# Mutating a nanobody against Campylobacter jejuni peptide deformylase

This site on peptide deformylase from Campylobacter jejuni posed a mixed chemical problem: hydrophobic side chains lay beside an acidic loop and polar strands. A binder had to cover the greasy surface while accommodating groups that would otherwise bond to water. All structures and binding effects described here were computed, and none was measured in a laboratory.

Target sequence: MVRKIITYPNPRLFLNSEIVNKFDTELHTLLDDMYETMIASNGVGLAAIQVDIPLRVLLVNIFDENDEQKKEDLLEIINPEIIPLDEEMITCTEGCLSVPDFFEEVKRYNHILLKYQDRFGEFKELEAKGFLAVAIQHENDHLNGHLFIEKISFAKRQKFDKEFKKKKKNHKKEK

Starting nanobody (VHH): EVQLVESGGGLVQAGGSLRLSCVASGITRKLQIMAWYRQPPGNERDWVATILFKNIYYADSVKGRFTVSRDNAKNTLYLQMNSLEPEDTATYYCWDFYEQIWGQGTLVTVSS

Modelled complex:
């Protein structure tokens, strides 16, 4: 089932998400709904808090080199821990389903080790680089109550705030 | 050598149009994650548009006026700019995520 994505400035986006202790049918339903929601929104990543569930659950499903977003490449990531493997940084123009119509430069680690559990509670590790590493770090920030707009320059943040206020006023007038 | 070369900039009257090109020399993969930025005189670079795989996103200031397209056979990213305004005056840069490189830019000047 497609779920509603909550958007900035909804205060629930800033919650610290809880550890998953039960790997049950309710968790599996959440994962399946999150997948449908992410695909319906043309996303490559989604955290459970973005559908108003404060659990340490995220999905990442990027496109391959042939521009295909295959379900077999889907990562279901529960209780993640991210370990930078070196100090190399990479810049990406990031956007977010919870901050619509806004992209900006963010720096992330280029090379990480991800430790996590799958939907059955089995422990997994993944070494990630490049855009996969960026996507995992982006979604993991959601679990800690952080949005990518917290990592952009002060000048860019002020531009965002001004444009957001203007957009909110226009929406109010149209209703 | 891997490089991005922008072209198509110039002087245009307000209300006019320009088409910018960004040729990605030395890249053999598909152009999957790229962006257009612009730097107004004396200001920081501003985000204009992003291609993220099959999806294209635009800054609110250019929505409905600017269109990004891509031709992988020519290794070229395009920016079609319509209904240009003096505020669009800037040096326009393309950027590639995988190579982490910028082009040298092409100047667009919109006169009133």
């Amino acid at each position: 089932m497609v779920r509603k994505i909550i958007t900035y400035p909804n205060p629930r986006l800033f919650l610290n998400s809880e550890i998953v202790n039960k790997f049950d049918t309710e968790l599996h339903t959440l994962l399946d709904d999150m997948y449908e929601t992410m695909i319906a929104s043309n996303g490559v990543g989604l955290a459970a808090i973005q559908v108003d569930i404060p659990l340490r659950v995220l999905l990442v499903n990027i496109f391959d080199e042939n521009d295909e977003q295959k379900k077999e490449d889907l990562l279901e990531i529960i209780n993640p821990e991210i370990i930078p493997l070196d100090e190399e940084m990479i810049t990406c123009t990031e956007g977010c389903l919870s901050v619509p119509d806004f992209f900006e430069e963010v720096k992330r680690y280029n090379h990480i080790l991800l430790k996590y559990q799958d939907r059955f509670g089995e422990f997994k590790e993944l070494e990630a680089k490049g855009f996969l590493a960026v996507a995992i770090q982006h979604e993991n920030d959601h679990l800690n109550g952080h949005l990518f707009i917290e990592k952009i320059s002060f000048a860019k943040r002020q531009k965002f705030d001004k444009e957001f206020k203007k957009k909110k006023k226009n929406h109010k007038k149209e209703k | 050598e891997v490089q991005l070369v922008e072209s198509g900039g110039g002087l245009v009257q307000a209300g006019g149009s320009l088409r910018l090109s960004c040729v990605a020399s030395g890249i053999t993969r598909k152009l999957q994650i790229m962006a257009w930025y612009r730097q107004p005189p004396g200001n920081e670079r501003d985000w204009v548009a992003t291609i993220l795989f099959k999806n294209i996103y635009y800054a609110d200031s250019v929505k409905g006026r600017f269109t990004v397209s891509r031709d992988n056979a020519k290794n070229t990213l395009y920016l079609q700019m319509n209904s240009l305004e003096p505020e669009d005056t800037a040096t326009y840069y393309c950027w590639d995520f995988y190579e982490q490189i910028w082009g040298q830019g092409t100047l667009v000047t919109v006169s009133s």

Residues are numbered sequentially along each chain, not by an antibody scheme. In the starting model, CDR1 met the target's acidic loop at D64 to D67, CDR2 covered target F63, F103 and F131, and CDR3 lay along target I90 to C92. Each variant was made by mutating the baseline, meaning the best nanobody up to that point, and was compared with it.

1. Q32K, in CDR1, was predicted to bind far worse. The glutamine had hydrogen-bonded to target D67 and the D64 backbone. Lysine kept the backbone bond, added another to target E65 and formed a salt bridge with D67. These seemingly favorable contacts did not explain the loss, and the starting design remained the baseline.

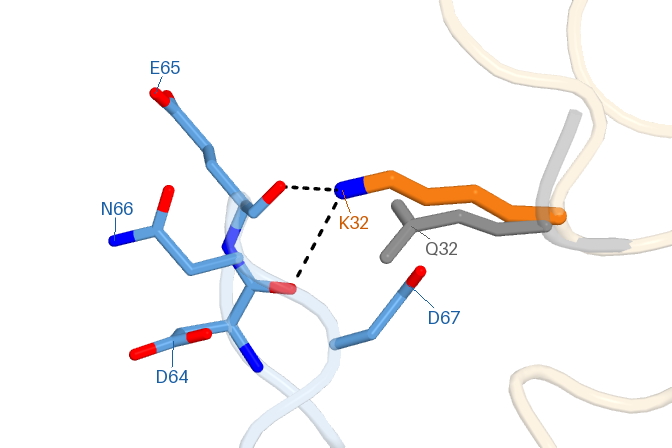
Q32K beside target D64, E65 and D67, with the old side chain in gray, the new one in orange and target residues in blue. Throughout, dashed lines are the polar contacts of just the one model drawn; the discussion ignores those that don't recur across predictions.

2. N55Y and Y57M, both in CDR2, were together predicted to be harmless, with no clear gain. Position 55 traded a hydrogen bond to the target N42 backbone for packing against N42 and F63, while methionine replaced tyrosine against target F103. Binder K54 no longer rested on target D67. Gains and losses may have cancelled, and neither mutation was kept.

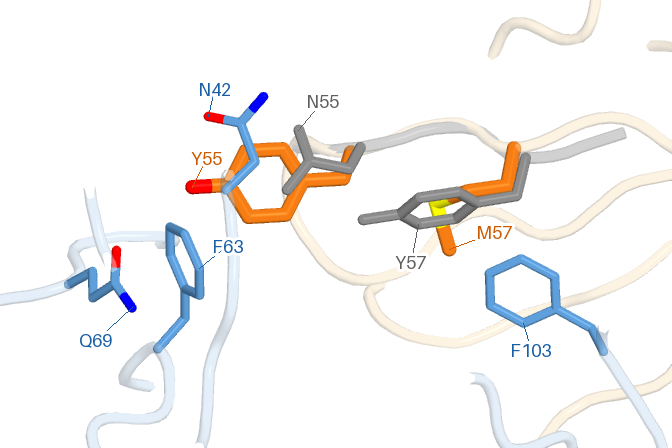
N55Y and Y57M with target N42, F63 and F103.

3. K30P, in CDR1, scored above the baseline and was carried forward. Lysine had only grazed target E65, N66 and D67, and proline only grazed E65, so direct contacts offered little explanation. Proline restricts the backbone and may have steadied the loop in this context.

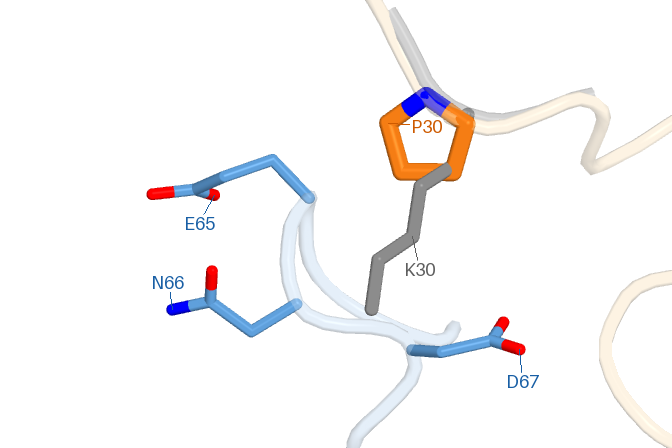
K30P near target E65, N66 and D67.

4. P30I in CDR1 with F97G in CDR3 had a strongly negative predicted effect. The variant could not be placed reliably on the target. P30 had been peripheral, whereas F97 had nestled among target I90, T91, C92, G130, F131 and V134. Glycine has no side chain to fill that space, which made it the likelier cause, though the mutations were not separated.

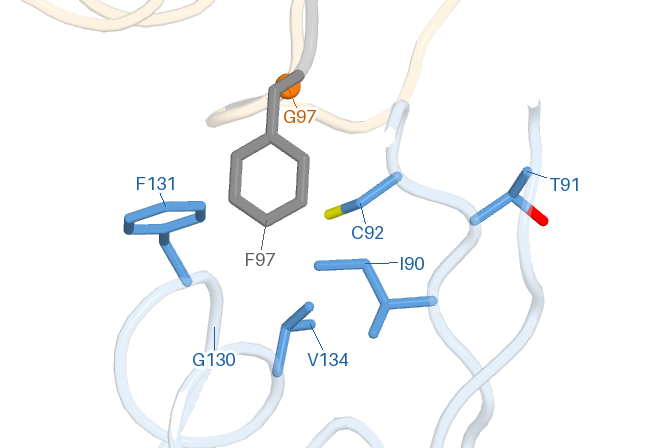
F97G among target I90, T91, C92, G130, F131 and V134.

5. Q32R in CDR1, with K54D and Y57I in CDR2, was expected to reduce affinity sharply. No dependable binding arrangement emerged. In the baseline, binder Q32 and K54 had both contacted target D67, and Y57 had leaned on target F103. Aspartate at position 54 may have repelled the acidic loop, and arginine put a positive charge where lysine had already fared poorly, but the blame could not be divided.

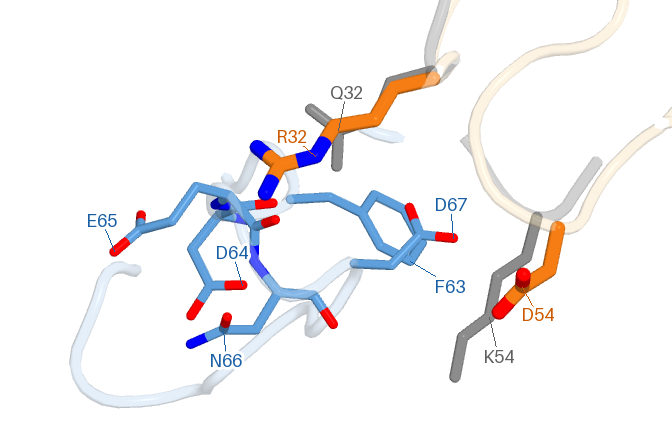
Q32R and K54D laid onto the earlier design's pose, beside target F63 to D67.

6. P30K in CDR1, with L52D and I56T in CDR2, scored far below the baseline. The modelled complex was too uncertain to yield new contacts. L52 had sat against target F131, while I56 had made no consistent contact. Burying a carboxylate against a phenyl ring is costly, so L52D was a plausible cause, alongside the loss of the proline.

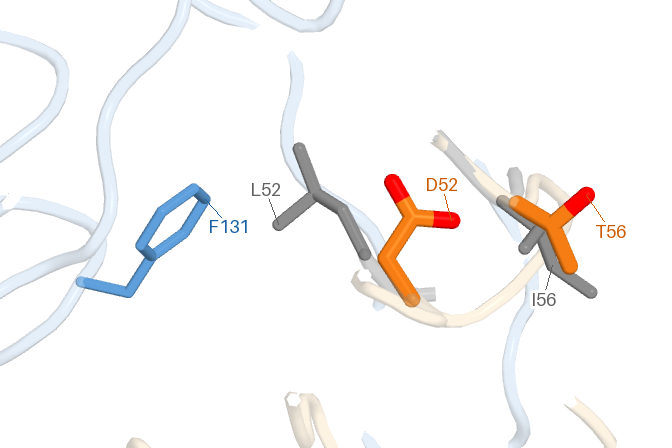
L52D and I56T superimposed on the earlier design's pose, with target F131.

7. A35Y in CDR1, with L52A and F53Y in CDR2, was predicted to be very harmful. The nanobody's position became uncertain. A35 had just reached target T93, L52 and F53 had shared target F131, and F53 had also met target F63. Crowding at position 35, lost packing at 52 or an ill-placed hydroxyl at 53 could each have contributed.

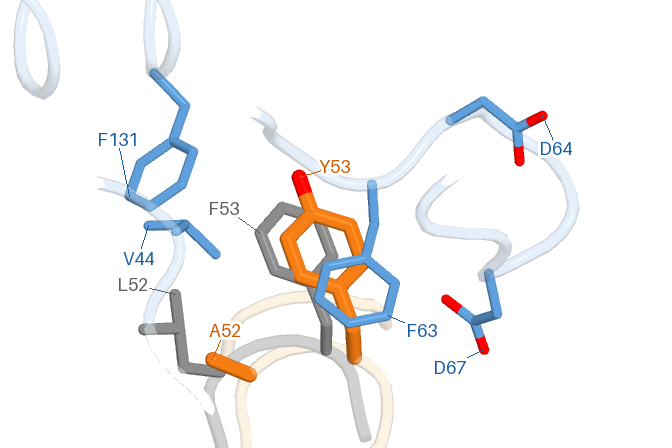
F53Y and L52A with target V44, F63 and F131.

8. With N55H in CDR2 and F97I in CDR3, the nanobody was predicted to bind much worse. It had no trustworthy modelled placement. The mutations replaced both the asparagine bonded to the target N42 backbone and the ring lodged between target I90 and F131. Isoleucine is hydrophobic but smaller and branched, so shape may have mattered at position 97, although histidine could also have been responsible.

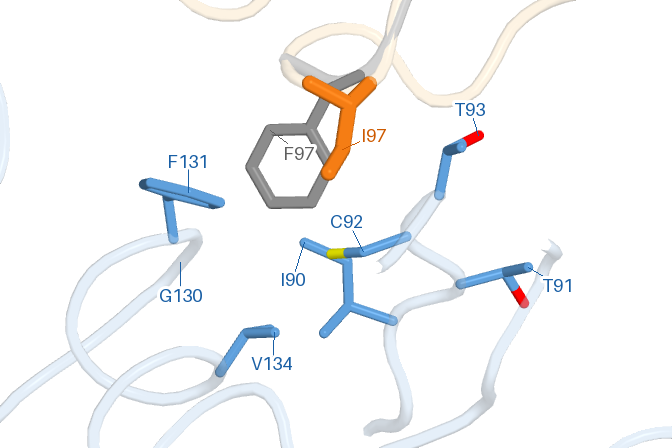
F97I amid target I90 to T93, G130, F131 and V134.

9. F53W, in CDR2, scored about level with the baseline and was not adopted. The larger ring kept target F63 and F131 and extended to V44 and I62, and binder L52 also reached target V44. The hydrophobic patch apparently had room for tryptophan, but wider contact alone brought no clear predicted benefit.

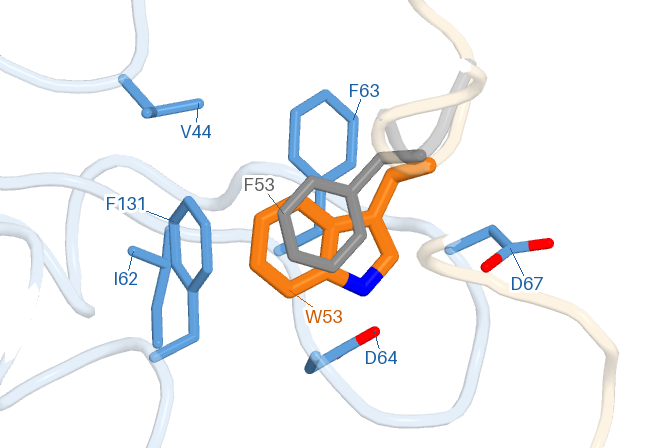
F53W with target V44, I62, F63 and F131.

10. For P30K in CDR1 with L52D and I56P in CDR2, the predicted effect was large and negative. No reliable complex was obtained. As in variant 6, a charge replaced the leucine that had covered target F131. The similar result with either threonine or proline at position 56 pointed toward the shared mutations, though proline might also have distorted CDR2.

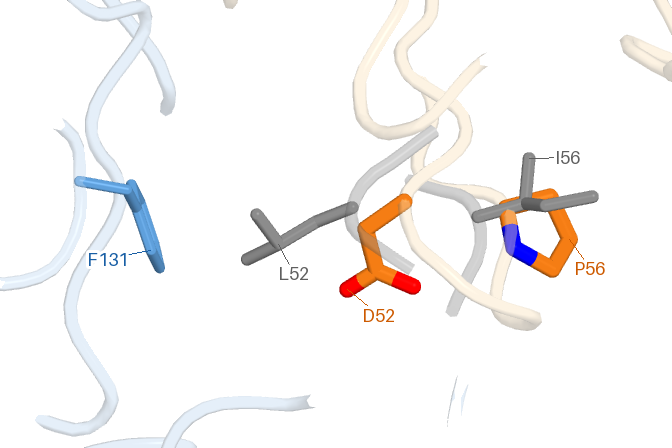
L52D and I56P placed on the earlier design's pose, with target F131.

11. F53W and N55Q in CDR2, with Y98F in CDR3, were expected to enhance affinity, and this variant became the baseline. Tryptophan again spanned target V44, I62, F63 and F131. Glutamine lay against target N42 without the former backbone hydrogen bond, and position 98 had no lasting target contact before or after. Binder K54 gained a hydrogen bond to the backbone of target D67, while binder R70 lost its salt bridge to that residue. Since F53W alone had been neutral, the gain probably needed at least one of the other mutations.

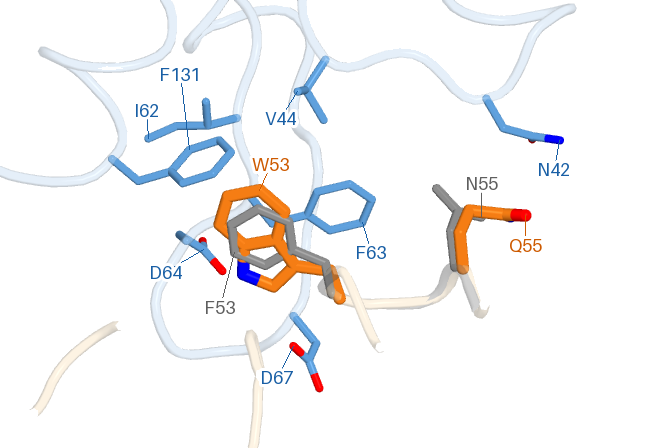
F53W and N55Q with target N42, V44, I62, F63 and F131.

12. W53F and Q55R, both in CDR2, were predicted to be harmful. Phenylalanine held on to target F63 and F131 but gave up V44 and I62, while arginine stayed against target N42. The smaller ring, the added charge or both may have caused the decline, and the baseline kept W53 and Q55.

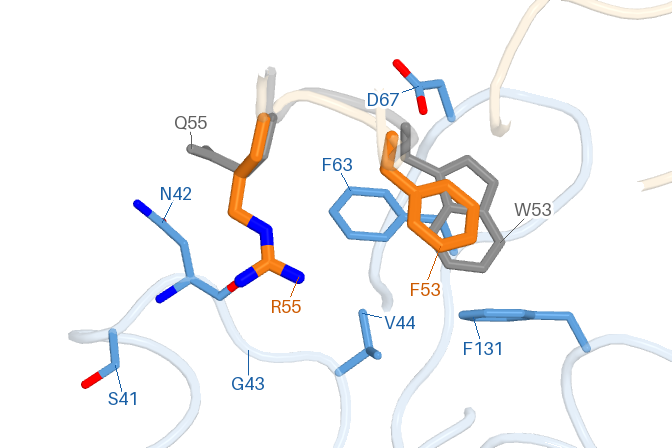
W53F and Q55R with target N42, V44, F63 and F131.

13. L52A and Q55M in CDR2, with Q100R in CDR3, scored far below the baseline. The binding geometry was left unresolved. Q100 had touched target I90 and hydrogen-bonded to the T91 backbone, an arrangement that the longer arginine might not have preserved. Alanine also shortened the side chain facing target F131, as in variant 7, and methionine removed the amide beside target N42. No single cause was isolated.

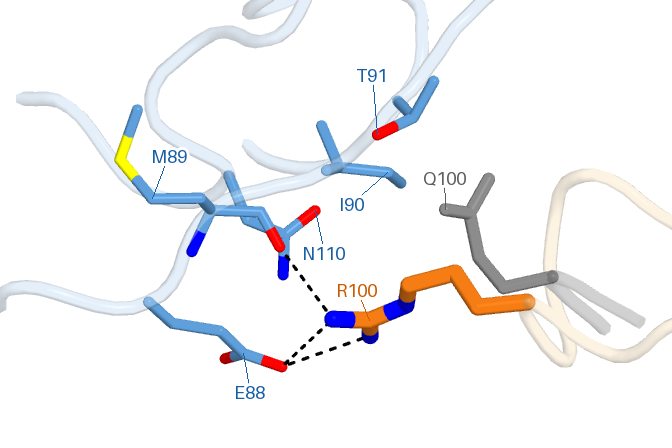
Q100R near target E88, I90 and T91.

14. W53I, in CDR2, was expected to reduce affinity greatly. The nanobody no longer had a well-defined place on the target. Isoleucine probably could not span the surface that tryptophan had covered across target V44, I62, F63 and F131. This single mutation suggested that the patch favored a broad aromatic ring over hydrophobicity alone.

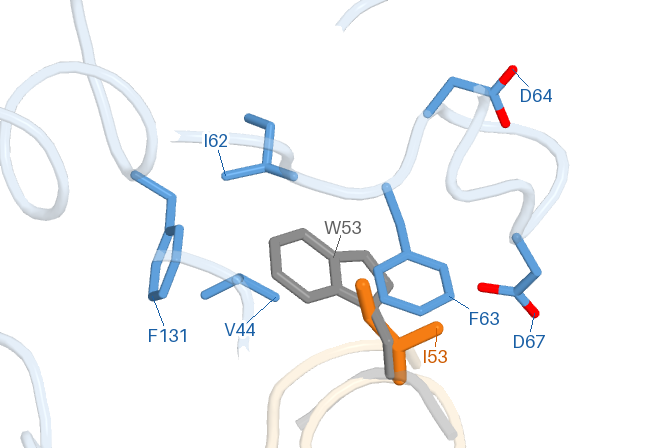
W53I laid onto the earlier design's pose, among target V44, I62, F63 and F131.

15. P30E and I33W, both in CDR1, had a severely negative predicted effect. New contacts could not be assigned with confidence. I33 had rested on target F131, which binder L52, W53 and F97 also surrounded, so tryptophan may have been too bulky there. Glutamate may also have been repelled by nearby target E65.

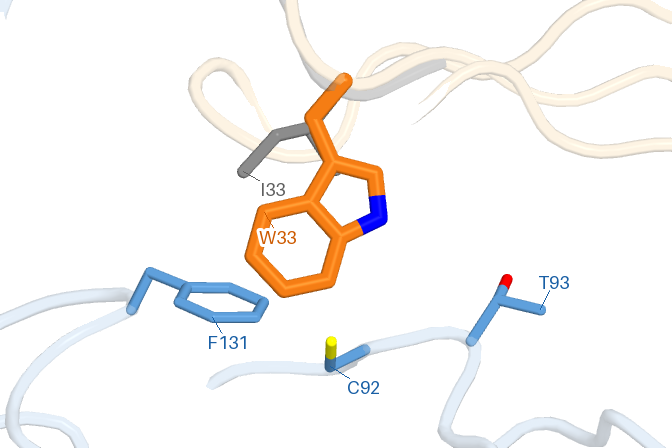
I33W superimposed on the earlier design's pose, with target C92, T93 and F131.

16. P30K in CDR1 and T50N in CDR2 were together predicted to be helpful, and both were kept. Where proline had only brushed target E65, lysine formed a salt bridge with target D67. Asparagine fitted against target T93 and F103, which threonine had scarcely reached. In the framework, binder E44 gained a hydrogen bond to target S153, and the W47 backbone gained one to target E104. Binder D46, however, lost a salt bridge to target K156 and approached the like-charged E104. Proline had earlier outperformed lysine, so T50N may have driven the gain or altered the lysine's setting, but it was not tested alone.

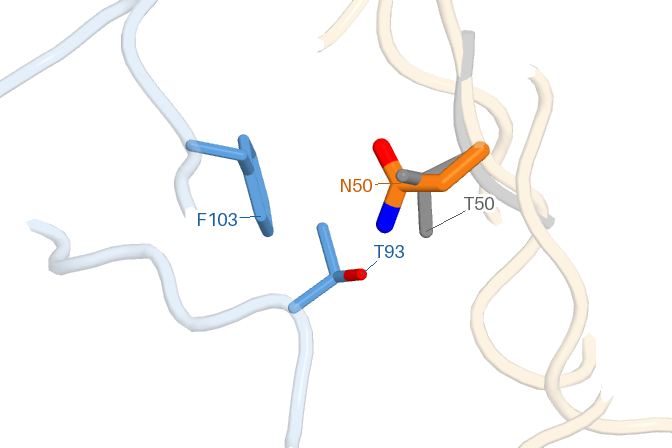
T50N with target T93 and F103.

Variant 16 was the best design overall and was predicted to bind far better than the start, with a confidently modelled interface. It carried T50N, F53W, N55Q and Y98F, with position 30 back at its original lysine.

Final sequence: EVQLVESGGGLVQAGGSLRLSCVASGITRKLQIMAWYRQPPGNERDWVANILWKQIYYADSVKGRFTVSRDNAKNTLYLQMNSLEPEDTATYYCWDFFEQIWGQGTLVTVSS

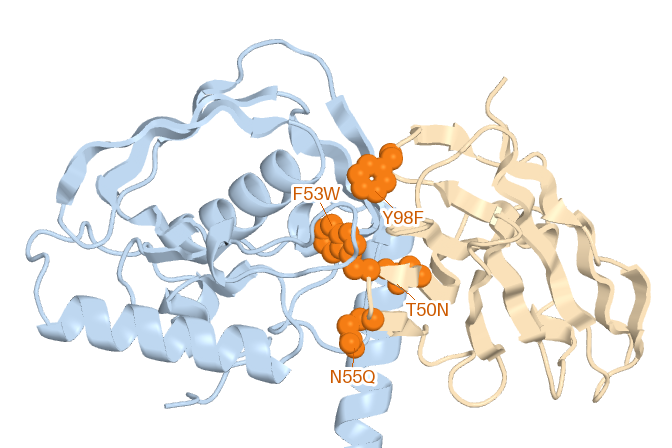
The final complex, with the target in pale blue, the binder in pale orange and the side chains that differ from the start as orange spheres.

The predictions favored a hydrophobic core around target F131, built from binder I33, L52, F97 and an aromatic ring at position 53. Phenylalanine and tryptophan both served at 53, with tryptophan improving the design only in company with Q55 and F98. Binder W47, N50 and Y57 covered target F103.

Around that core, the favored binder placed neutral amides at Q32, Q55 and Q100, against the target's acidic loop, N42 and the T91 backbone respectively, and lysines at positions 30 and 54 beside target D67. The predictions argued most directly against lysine at 32, despite its acidic neighbors, and isoleucine at 53. Less certainly, because the mutations came in combinations, they disfavored shrinking F97, shortening or charging L52, enlarging I33 or A35, and bringing carboxylates toward the acidic loop.